# Reading a minibinder's interface with ribosomal protein S8

One glutamate on a helix of the archaeal 30S ribosomal protein S8 has unusual company: a valine, a tyrosine and a phenylalanine from a 64-residue minibinder crowd around it, with one of the binder's own glutamates close by. Everything said here about structures and binding comes from computational prediction, not measurement.

Target sequence: MSQDIVADGLNQIMNANRVEKKKVVIKRYSKVLIGLLEMMREKGHIDYKVYDKKRLLEVEIKKLNFCKAVKPRYFVKVKDINKYLRRFLPSRNFGTLVISTNLGLLDHQEAYEKNSGGSIIAYFY

Starting binder: PDPAVERFLPALKRELKEHGISNRDEADYVAIYFIRRFLRRTGRDDSRAAVMRALAQHRALVAQ

The two are predicted to dock like this:
Amino acid sequence: MSQDIVADGLNQIMNANRVEKKKVVIKRYSKVLIGLLEMMREKGHIDYKVYDKKRLLEVEIKKLNFCKAVKPRYFVKVKDINKYLRRFLPSRNFGTLVISTNLGLLDHQEAYEKNSGGSIIAYFY
Amino acid sequence: PDPAVERFLPALKRELKEHGISNRDEADYVAIYFIRRFLRRTGRDDSRAAVMRALAQHRALVAQ
């Protein structure tokens, strides 16, 4: 299986968002995707609920312009984060770059504060 | 002994349940995010050691 659960999940959300659909059901998910969705929920882009018995994830889209998985997952040092912000986000202070570290998922501001590099996995705004 | 942390951990358990997160690996992974955010935002030690100590307390609470 060469499927990327995170990339597929974010694509399903964006496909629904493009046609102004408010809810999407995702049947393949992982702890990393759920962590991403929690970060997106905290920032006001979506709500989500896991239905463990049904093995499905329900996402409600609120205010979302864009979300996408980054492939390949670039490993970045803290000092290099700014150039990836400029590559992926509309501006430095608009949107979120998600970095996977040994402390789980950090947004780019948290990565700076913790002086922690990691793998860029996704961005959204 | 930090009252804010003691209040936060039961609240975290309730929030994970409200989102339907009951799988242990998923709950632990997401809990790390919530714990670190809480420690950071309240000006507490948010080192890896501190996060892992709080995670262990959360896991004990969930196991009840």
């Amino acid at each position: 299986m060469s499927q990327d659960i995170v990339a597929d999940g974010l694509n399903q959300i964006m496909n629904a968002n493009r046609v102004e659909k408010k809810k999407v059901v995702i049947k393949r998910y992982s702890k990393v995707l759920i962590g991403l969705l929690e970060m997106m929920r905290e920032k006001g882009h979506i709500d989500y609920k896991v239905y463990d018995k049904k093995r499905l994830l329900e996402v409600e889209i609120k205010k979302l312009n864009f979300c996408k998985a980054v492939k390949p997952r670039y490993f970045v040092k803290v000092k290099d984060i700014n150039k990836y912000l400029r590559r992926f986000l509309p501006s430095r202070n608009f949107g979120t770059l998600v970095i996977s570290t040994n402390l789980g998922l950090l947004d780019h501001q948290e990565a700076y504060e913790k002086n922690s590099g990691g793998s860029i996995i996704a961005y959204f705004y | 002994p930090d009252p804010a942390v003691e209040r936060f951990l039961p609240a975290l358990k309730r929030e994970l349940k409200e989102h339907g997160i009951s799988n242990r690996d998923e709950a632990d992974y997401v809990a790390i995010y919530f714990i670190r955010r809480f420690l950071r935002r309240t000006g507490r030690d948010d080192s890896r050691a501190a996060v892992m100590r709080a995670l262990a307390q959360h896991r004990a609470l969930v196991a009840q």

That glutamate is target E38. The binder's second helix runs across it, from target K31 and I34 toward an acidic patch at E110 and E113. The binder's first helix and the following loop meet the target around Y48, V50 and D52. Each trial starts from the best design so far and is compared with it.

## The two flanks of the site

Q: Should I expect R36M to boost binding?

A: No, expect a steep decline. Binder R36 rests against target L103 and L106, hydrogen-bonds to the L105 backbone and forms a salt bridge with E110. Methionine is suitably greasy but can replace neither polar link, which probably explains why the variant has no reliable pose.

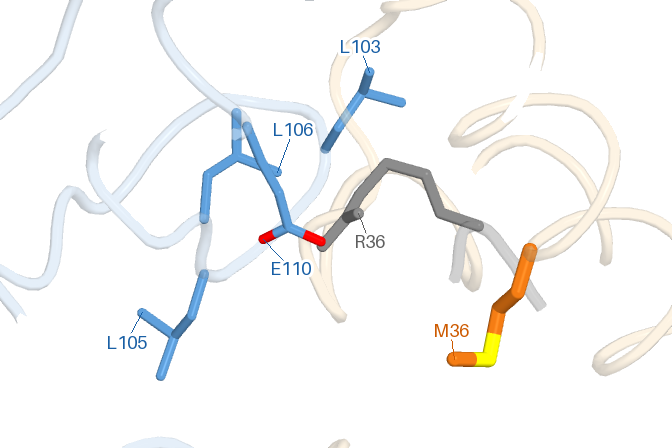
R36M is overlaid on the earlier pose, with the old side chain gray, the new one orange, and target L103, L105, L106 and E110 blue. Each close-up shows one of several predicted models, with close polar atoms joined by dashes; the text follows the consensus of the predictions, so the two can differ.

Q: Is H19K/E26W deleterious to binding?

A: Yes, it is predicted to be deleterious. Binder H19 lies against target Y48 and hydrogen-bonds to its backbone, while binder E26 touches target K31 and I34 and pairs with R55. The variant's placement is uncertain, and either change could be responsible.

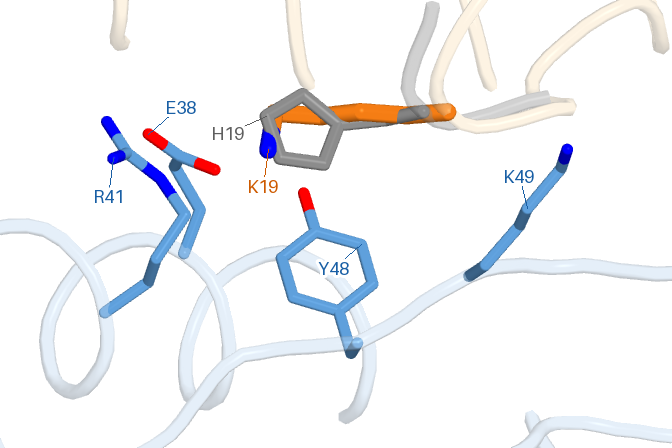
H19K is shown with target E38, R41, Y48 and K49.

Q: Is the E18G variant a stronger binder?

A: No, it is predicted to be far weaker, with no dependable pose. Binder E18 only grazes target K49, so contacts explain little. Flexible glycine may destabilize the first helix.

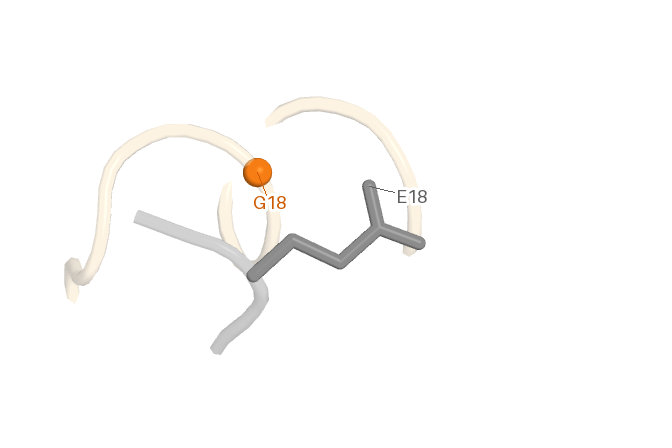
E18G is overlaid on the earlier pose, with no target residue near enough to draw.

Q: What does S22T do to the binder's affinity?

A: It raises the predicted affinity, and T22 is carried forward. Serine and threonine both hydrogen-bond to target D52, so no new contact accounts for the gain. Threonine's branched side chain may steady the loop.

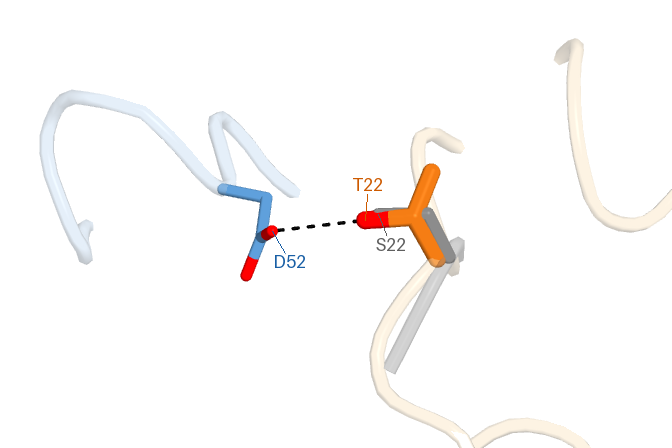
S22T is shown beside target D52.

Q: Consider I21L/E26I. Does it raise, lower or preserve binding?

A: It sharply lowers predicted binding. In the best design so far, binder I21 and E26 both lean on target I34, and E26 pairs with target R55. The variant cannot be placed reliably. Losing that charge pair is a plausible cause, but the reshaped side chain at 21 may also matter.

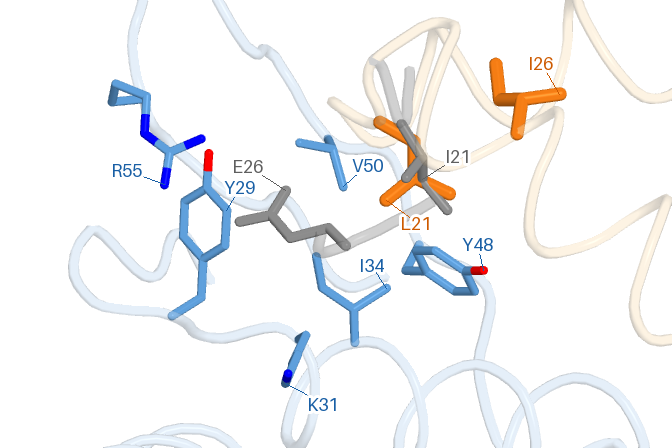
I21L/E26I is overlaid on the earlier pose near target K31, I34, Y48 and R55.

Q: Could T22R/N23K weaken the interaction?

A: Yes, it is expected to weaken it greatly. Binder T22 hydrogen-bonds to target D52, and binder N23 brushes the same residue. Two positive charges look attractive beside an aspartate, yet no convincing pose emerges. Perhaps long side chains cannot reproduce the short hydroxyl link.

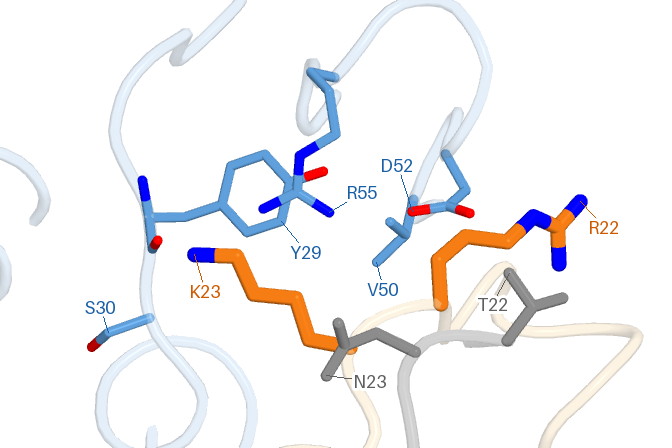
T22R/N23K is overlaid on the earlier pose near target V50, D52 and R55.

## The leucine patch and the rim

Q: Should I expect Y29W/I32M to boost binding?

A: No, expect a large decline. Binder Y29 sits against target K31, V32 and L105, while binder I32 hardly reaches target L103. The variant's pose is uncertain. Tryptophan may be too bulky here, although the trial does not separate the changes.

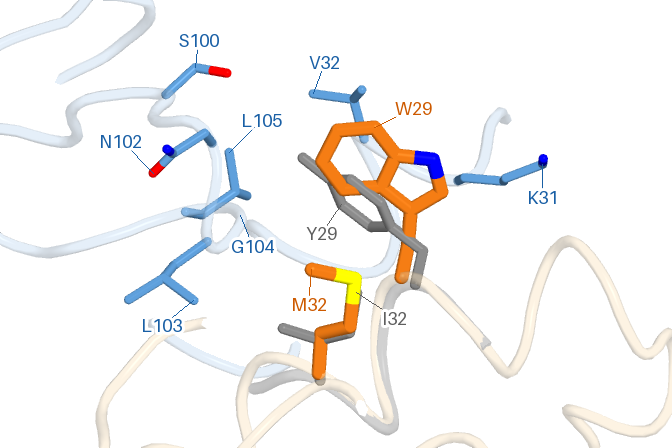
Y29W/I32M is shown with target K31, V32, L103 and L105.

Q: Is S47Y deleterious to binding?

A: Yes, severely so in the prediction, which gives no trustworthy pose. Binder S47 has only a glancing contact with target K114, too little to explain this. A large ring may disturb the binder loop that holds it.

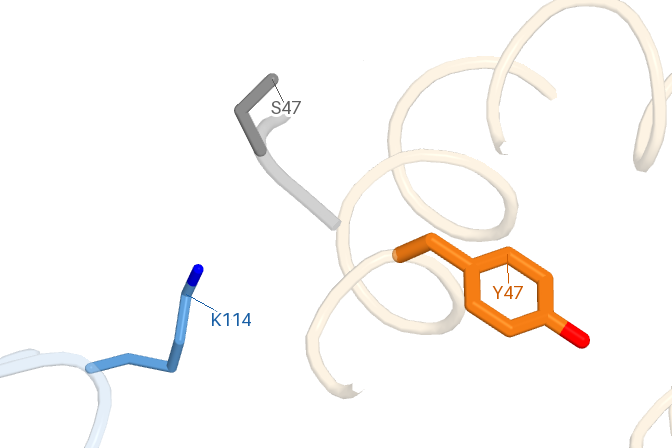
S47Y is overlaid on the earlier pose beside target K114.

Q: Is the H19W variant a stronger binder?

A: No, it is modelled as much weaker. Binder H19 packs against target Y48, hydrogen-bonds to its backbone, and makes a main-chain hydrogen bond with target V50. Tryptophan leaves the placement unresolved, suggesting that its larger ring does not suit this close approach to the strand.

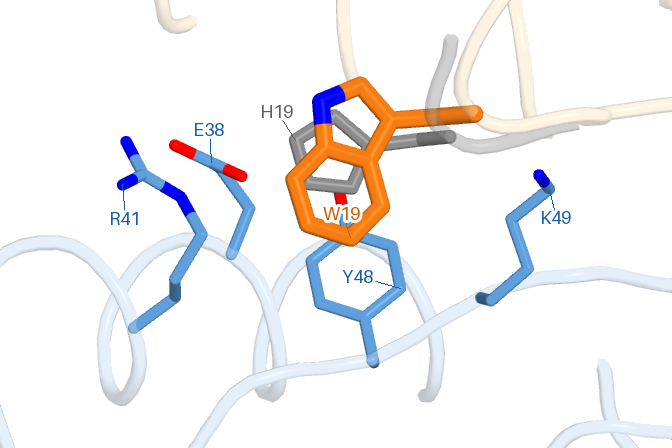
H19W is overlaid on the earlier pose near target E38, R41, Y48 and K49.

## The central helix and its neighbours

Q: What does F34L do to the binder's affinity?

A: It raises the computed affinity, so L34 joins T22 in the best design so far. Leucine rests on target E38 as phenylalanine does, but its neighbours adjust. Binder Y29 gains contact with target G35. Binder R37 loses a salt bridge with target E38, leaves the like-charged R41 and settles against E110, though now near K43. The smaller side chain may let the helix seat better.

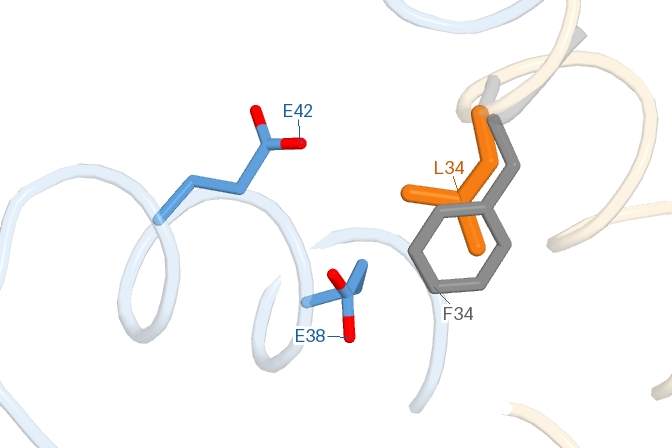
F34L is shown with target E38 and E42.

Q: Consider Y33D. Does it raise, lower or preserve binding?

A: It lowers predicted binding drastically, leaving no reliable pose. Binder Y33 covers target E38, M39 and E42 and hydrogen-bonds to E42. Aspartate probably gives up that packing while placing a negative charge near two glutamates.

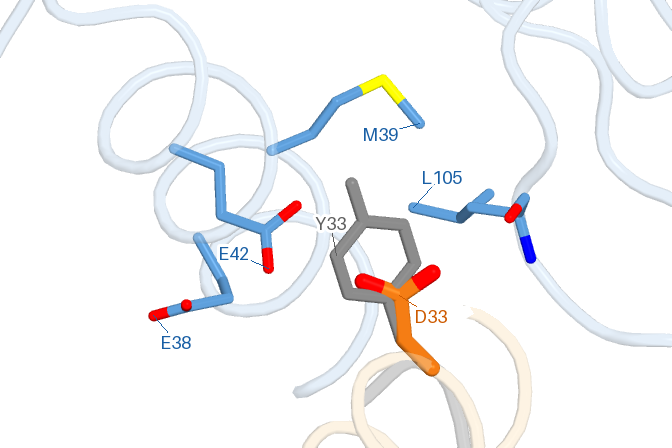
Y33D is overlaid on the earlier pose near target E38, M39, E42 and L105.

Q: Could Y33W weaken the interaction?

A: Yes, a large loss is expected, again with an uncertain pose. Tryptophan is aromatic, but it is broader and lacks the hydroxyl that tyrosine offers target E42. Together with Y33D, this suggests a need for tyrosine's particular shape and polarity.

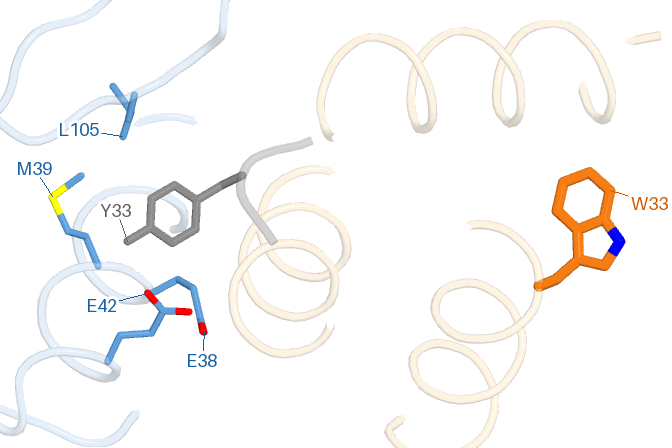
Y33W is overlaid on the earlier pose near target E38, M39, E42 and L105.

Q: Should I expect N23K/E26D to boost binding?

A: No, expect a major decline. The backbone of binder N23 now hydrogen-bonds to target D52, and binder E26 still pairs with target R55. The variant has no clear placement. Aspartate may fall short of R55, but N23K also appears in an earlier losing pair, so the blame cannot be assigned.

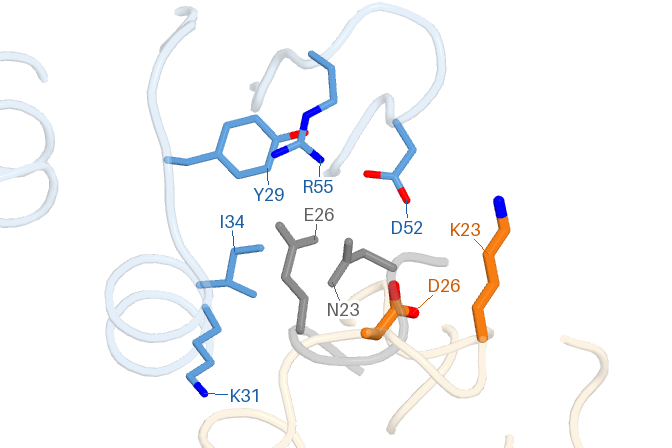
N23K/E26D is overlaid on the earlier pose near target K31, I34, D52 and R55.

## Around the target's glutamates

Q: Is E15D deleterious to binding?

A: No, it is predicted to be about neutral, and it is not carried forward. Binder E15 forms a salt bridge with target R41 but sits near the like-charged E38. Aspartate loses the bridge and keeps the repulsion, which suggests that the bridge contributes little.

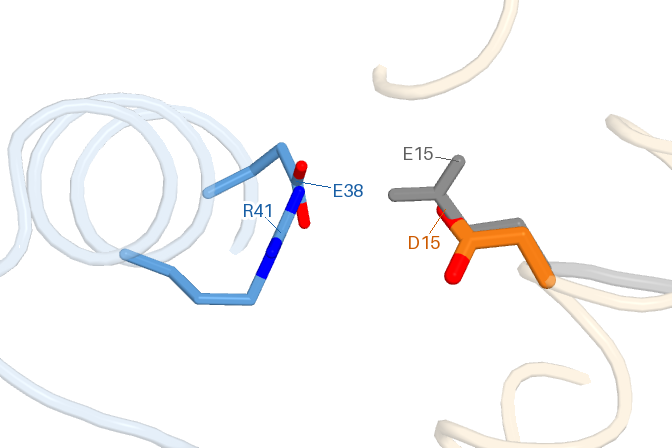
E15D is shown with target E38 and R41.

Q: Is the R37Y/D46E variant a stronger binder?

A: No, it is predicted to be far weaker and lacks a dependable pose. Binder R37 forms salt bridges with target E42 and E110, and binder D46 pairs with target K114. Removing the positive charge seems the likelier cause, though lengthening the acid at 46 could contribute.

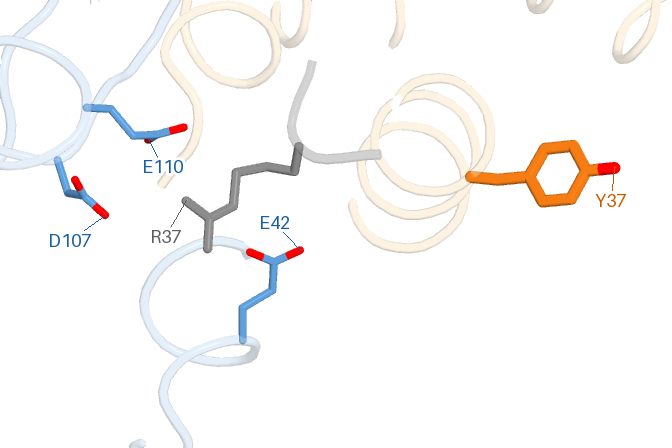
R37Y is overlaid on the earlier pose near target E42, D107 and E110.

Q: What does E15H/Y29F do to the binder's affinity?

A: It raises the predicted affinity, and both changes are carried forward. Binder H15 hydrogen-bonds to target E38 and lies against E38 and R41, giving up a salt bridge but removing a repulsion. Binder F29 keeps tyrosine's contacts with target K31, V32, G35 and L105. The new contacts are at position 15, but neither change is tested alone.

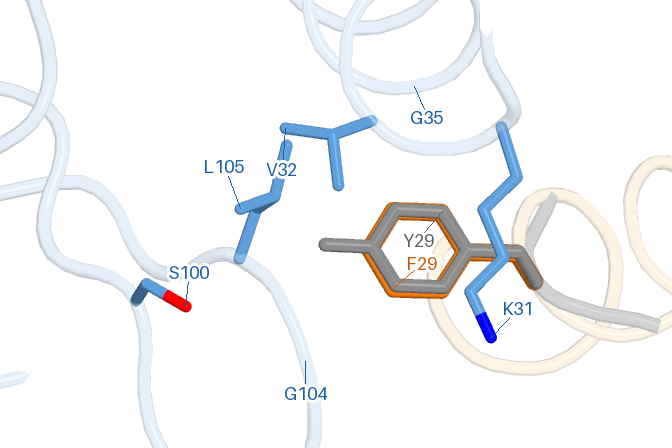
Y29F is shown with target K31, V32, G35 and L105.

Q: Consider G20W/V30K. Does it raise, lower or preserve binding?

A: It greatly lowers modelled binding, and no convincing pose remains. Binder G20 skims target K49, V50 and D52, while binder V30 nestles against target I34 and E38. Lysine could pair with E38 in principle but may not fit, and tryptophan may distort a turn that relies on glycine.

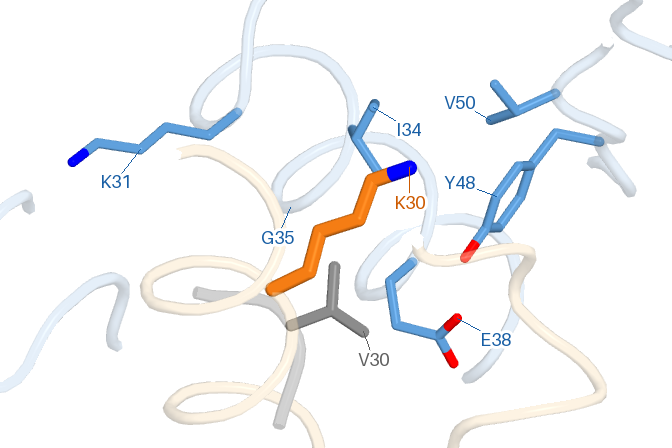
V30K is overlaid on the earlier pose near target I34, G35, E38 and Y48.

Q: Could E18P weaken the interaction?

A: Yes, the predicted loss is large. Both glutamate and proline only brush target K49, so contacts do not explain it. Proline and glycine both tend to disrupt helices, and their shared result suggests that binder position 18 supports the first helix.

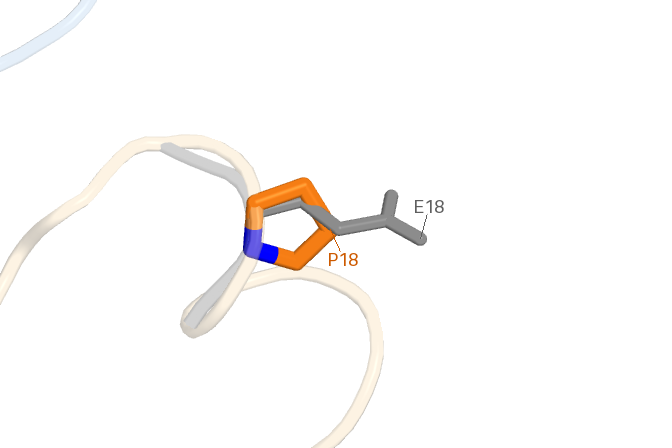
E18P is shown with no target residue near enough to draw.

Q: Should I expect L34Y to boost binding?

A: No, expect a decline. Tyrosine keeps the packing on target E38 and adds hydrogen bonds to E38 and R41. Binder F29 also gains contact with target G104, and binder R40 with the E113 backbone. However, binder H15, V30 and Y33 lose their packing on target R41, E38 and E42, respectively. Like phenylalanine, tyrosine may be too bulky for its neighbours to seat well.

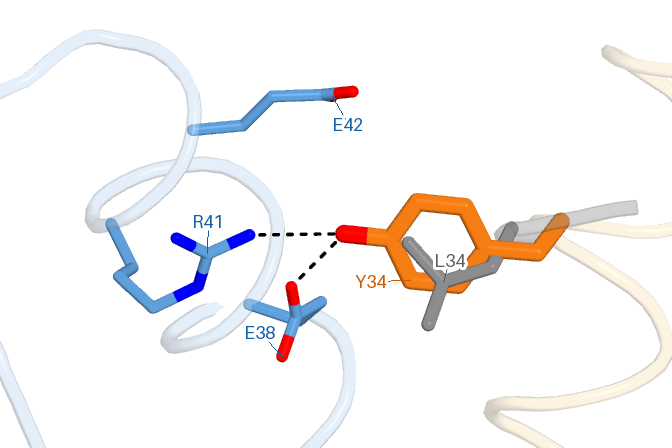
L34Y is shown with target E38, R41 and E42.

## The whole interface

The best design overall is E15H/S22T/Y29F/F34L. It is predicted to bind far better than the start, and its interface is modelled with confidence.

Final sequence: PDPAVERFLPALKRHLKEHGITNRDEADFVAIYLIRRFLRRTGRDDSRAAVMRALAQHRALVAQ

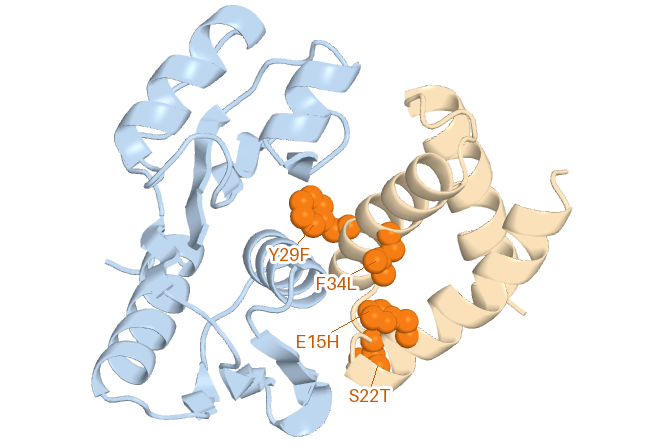
The final complex shows the target in pale blue and the binder in pale orange, with side chains that differ from the start as orange spheres.

At the centre, the predictions favor a closely fitted second helix: binder F29 against target V32 and L105, a compact V30, Y33 bonded to target E42, and leucine over an aromatic ring at 34. Toward the acidic patch, they favor arginines at binder positions 36 and 37. Binder R40 and D46 add salt bridges there, though neither is tested alone.

On the other flank, they favor binder H19 against the target strand, threonine at 22 for target D52, and probably glutamate at 26 for target R55. Histidine at 15 appears to suit target E38, at least alongside binder F29.

The predictions disfavor helix breakers at 18, tryptophan at 19 or 33, aspartate at 33, tyrosine at 47 and methionine in place of R36. Overall, they favor side chains that fit the space and support the binder's fold over ones that merely add bulk or hydrogen bonds.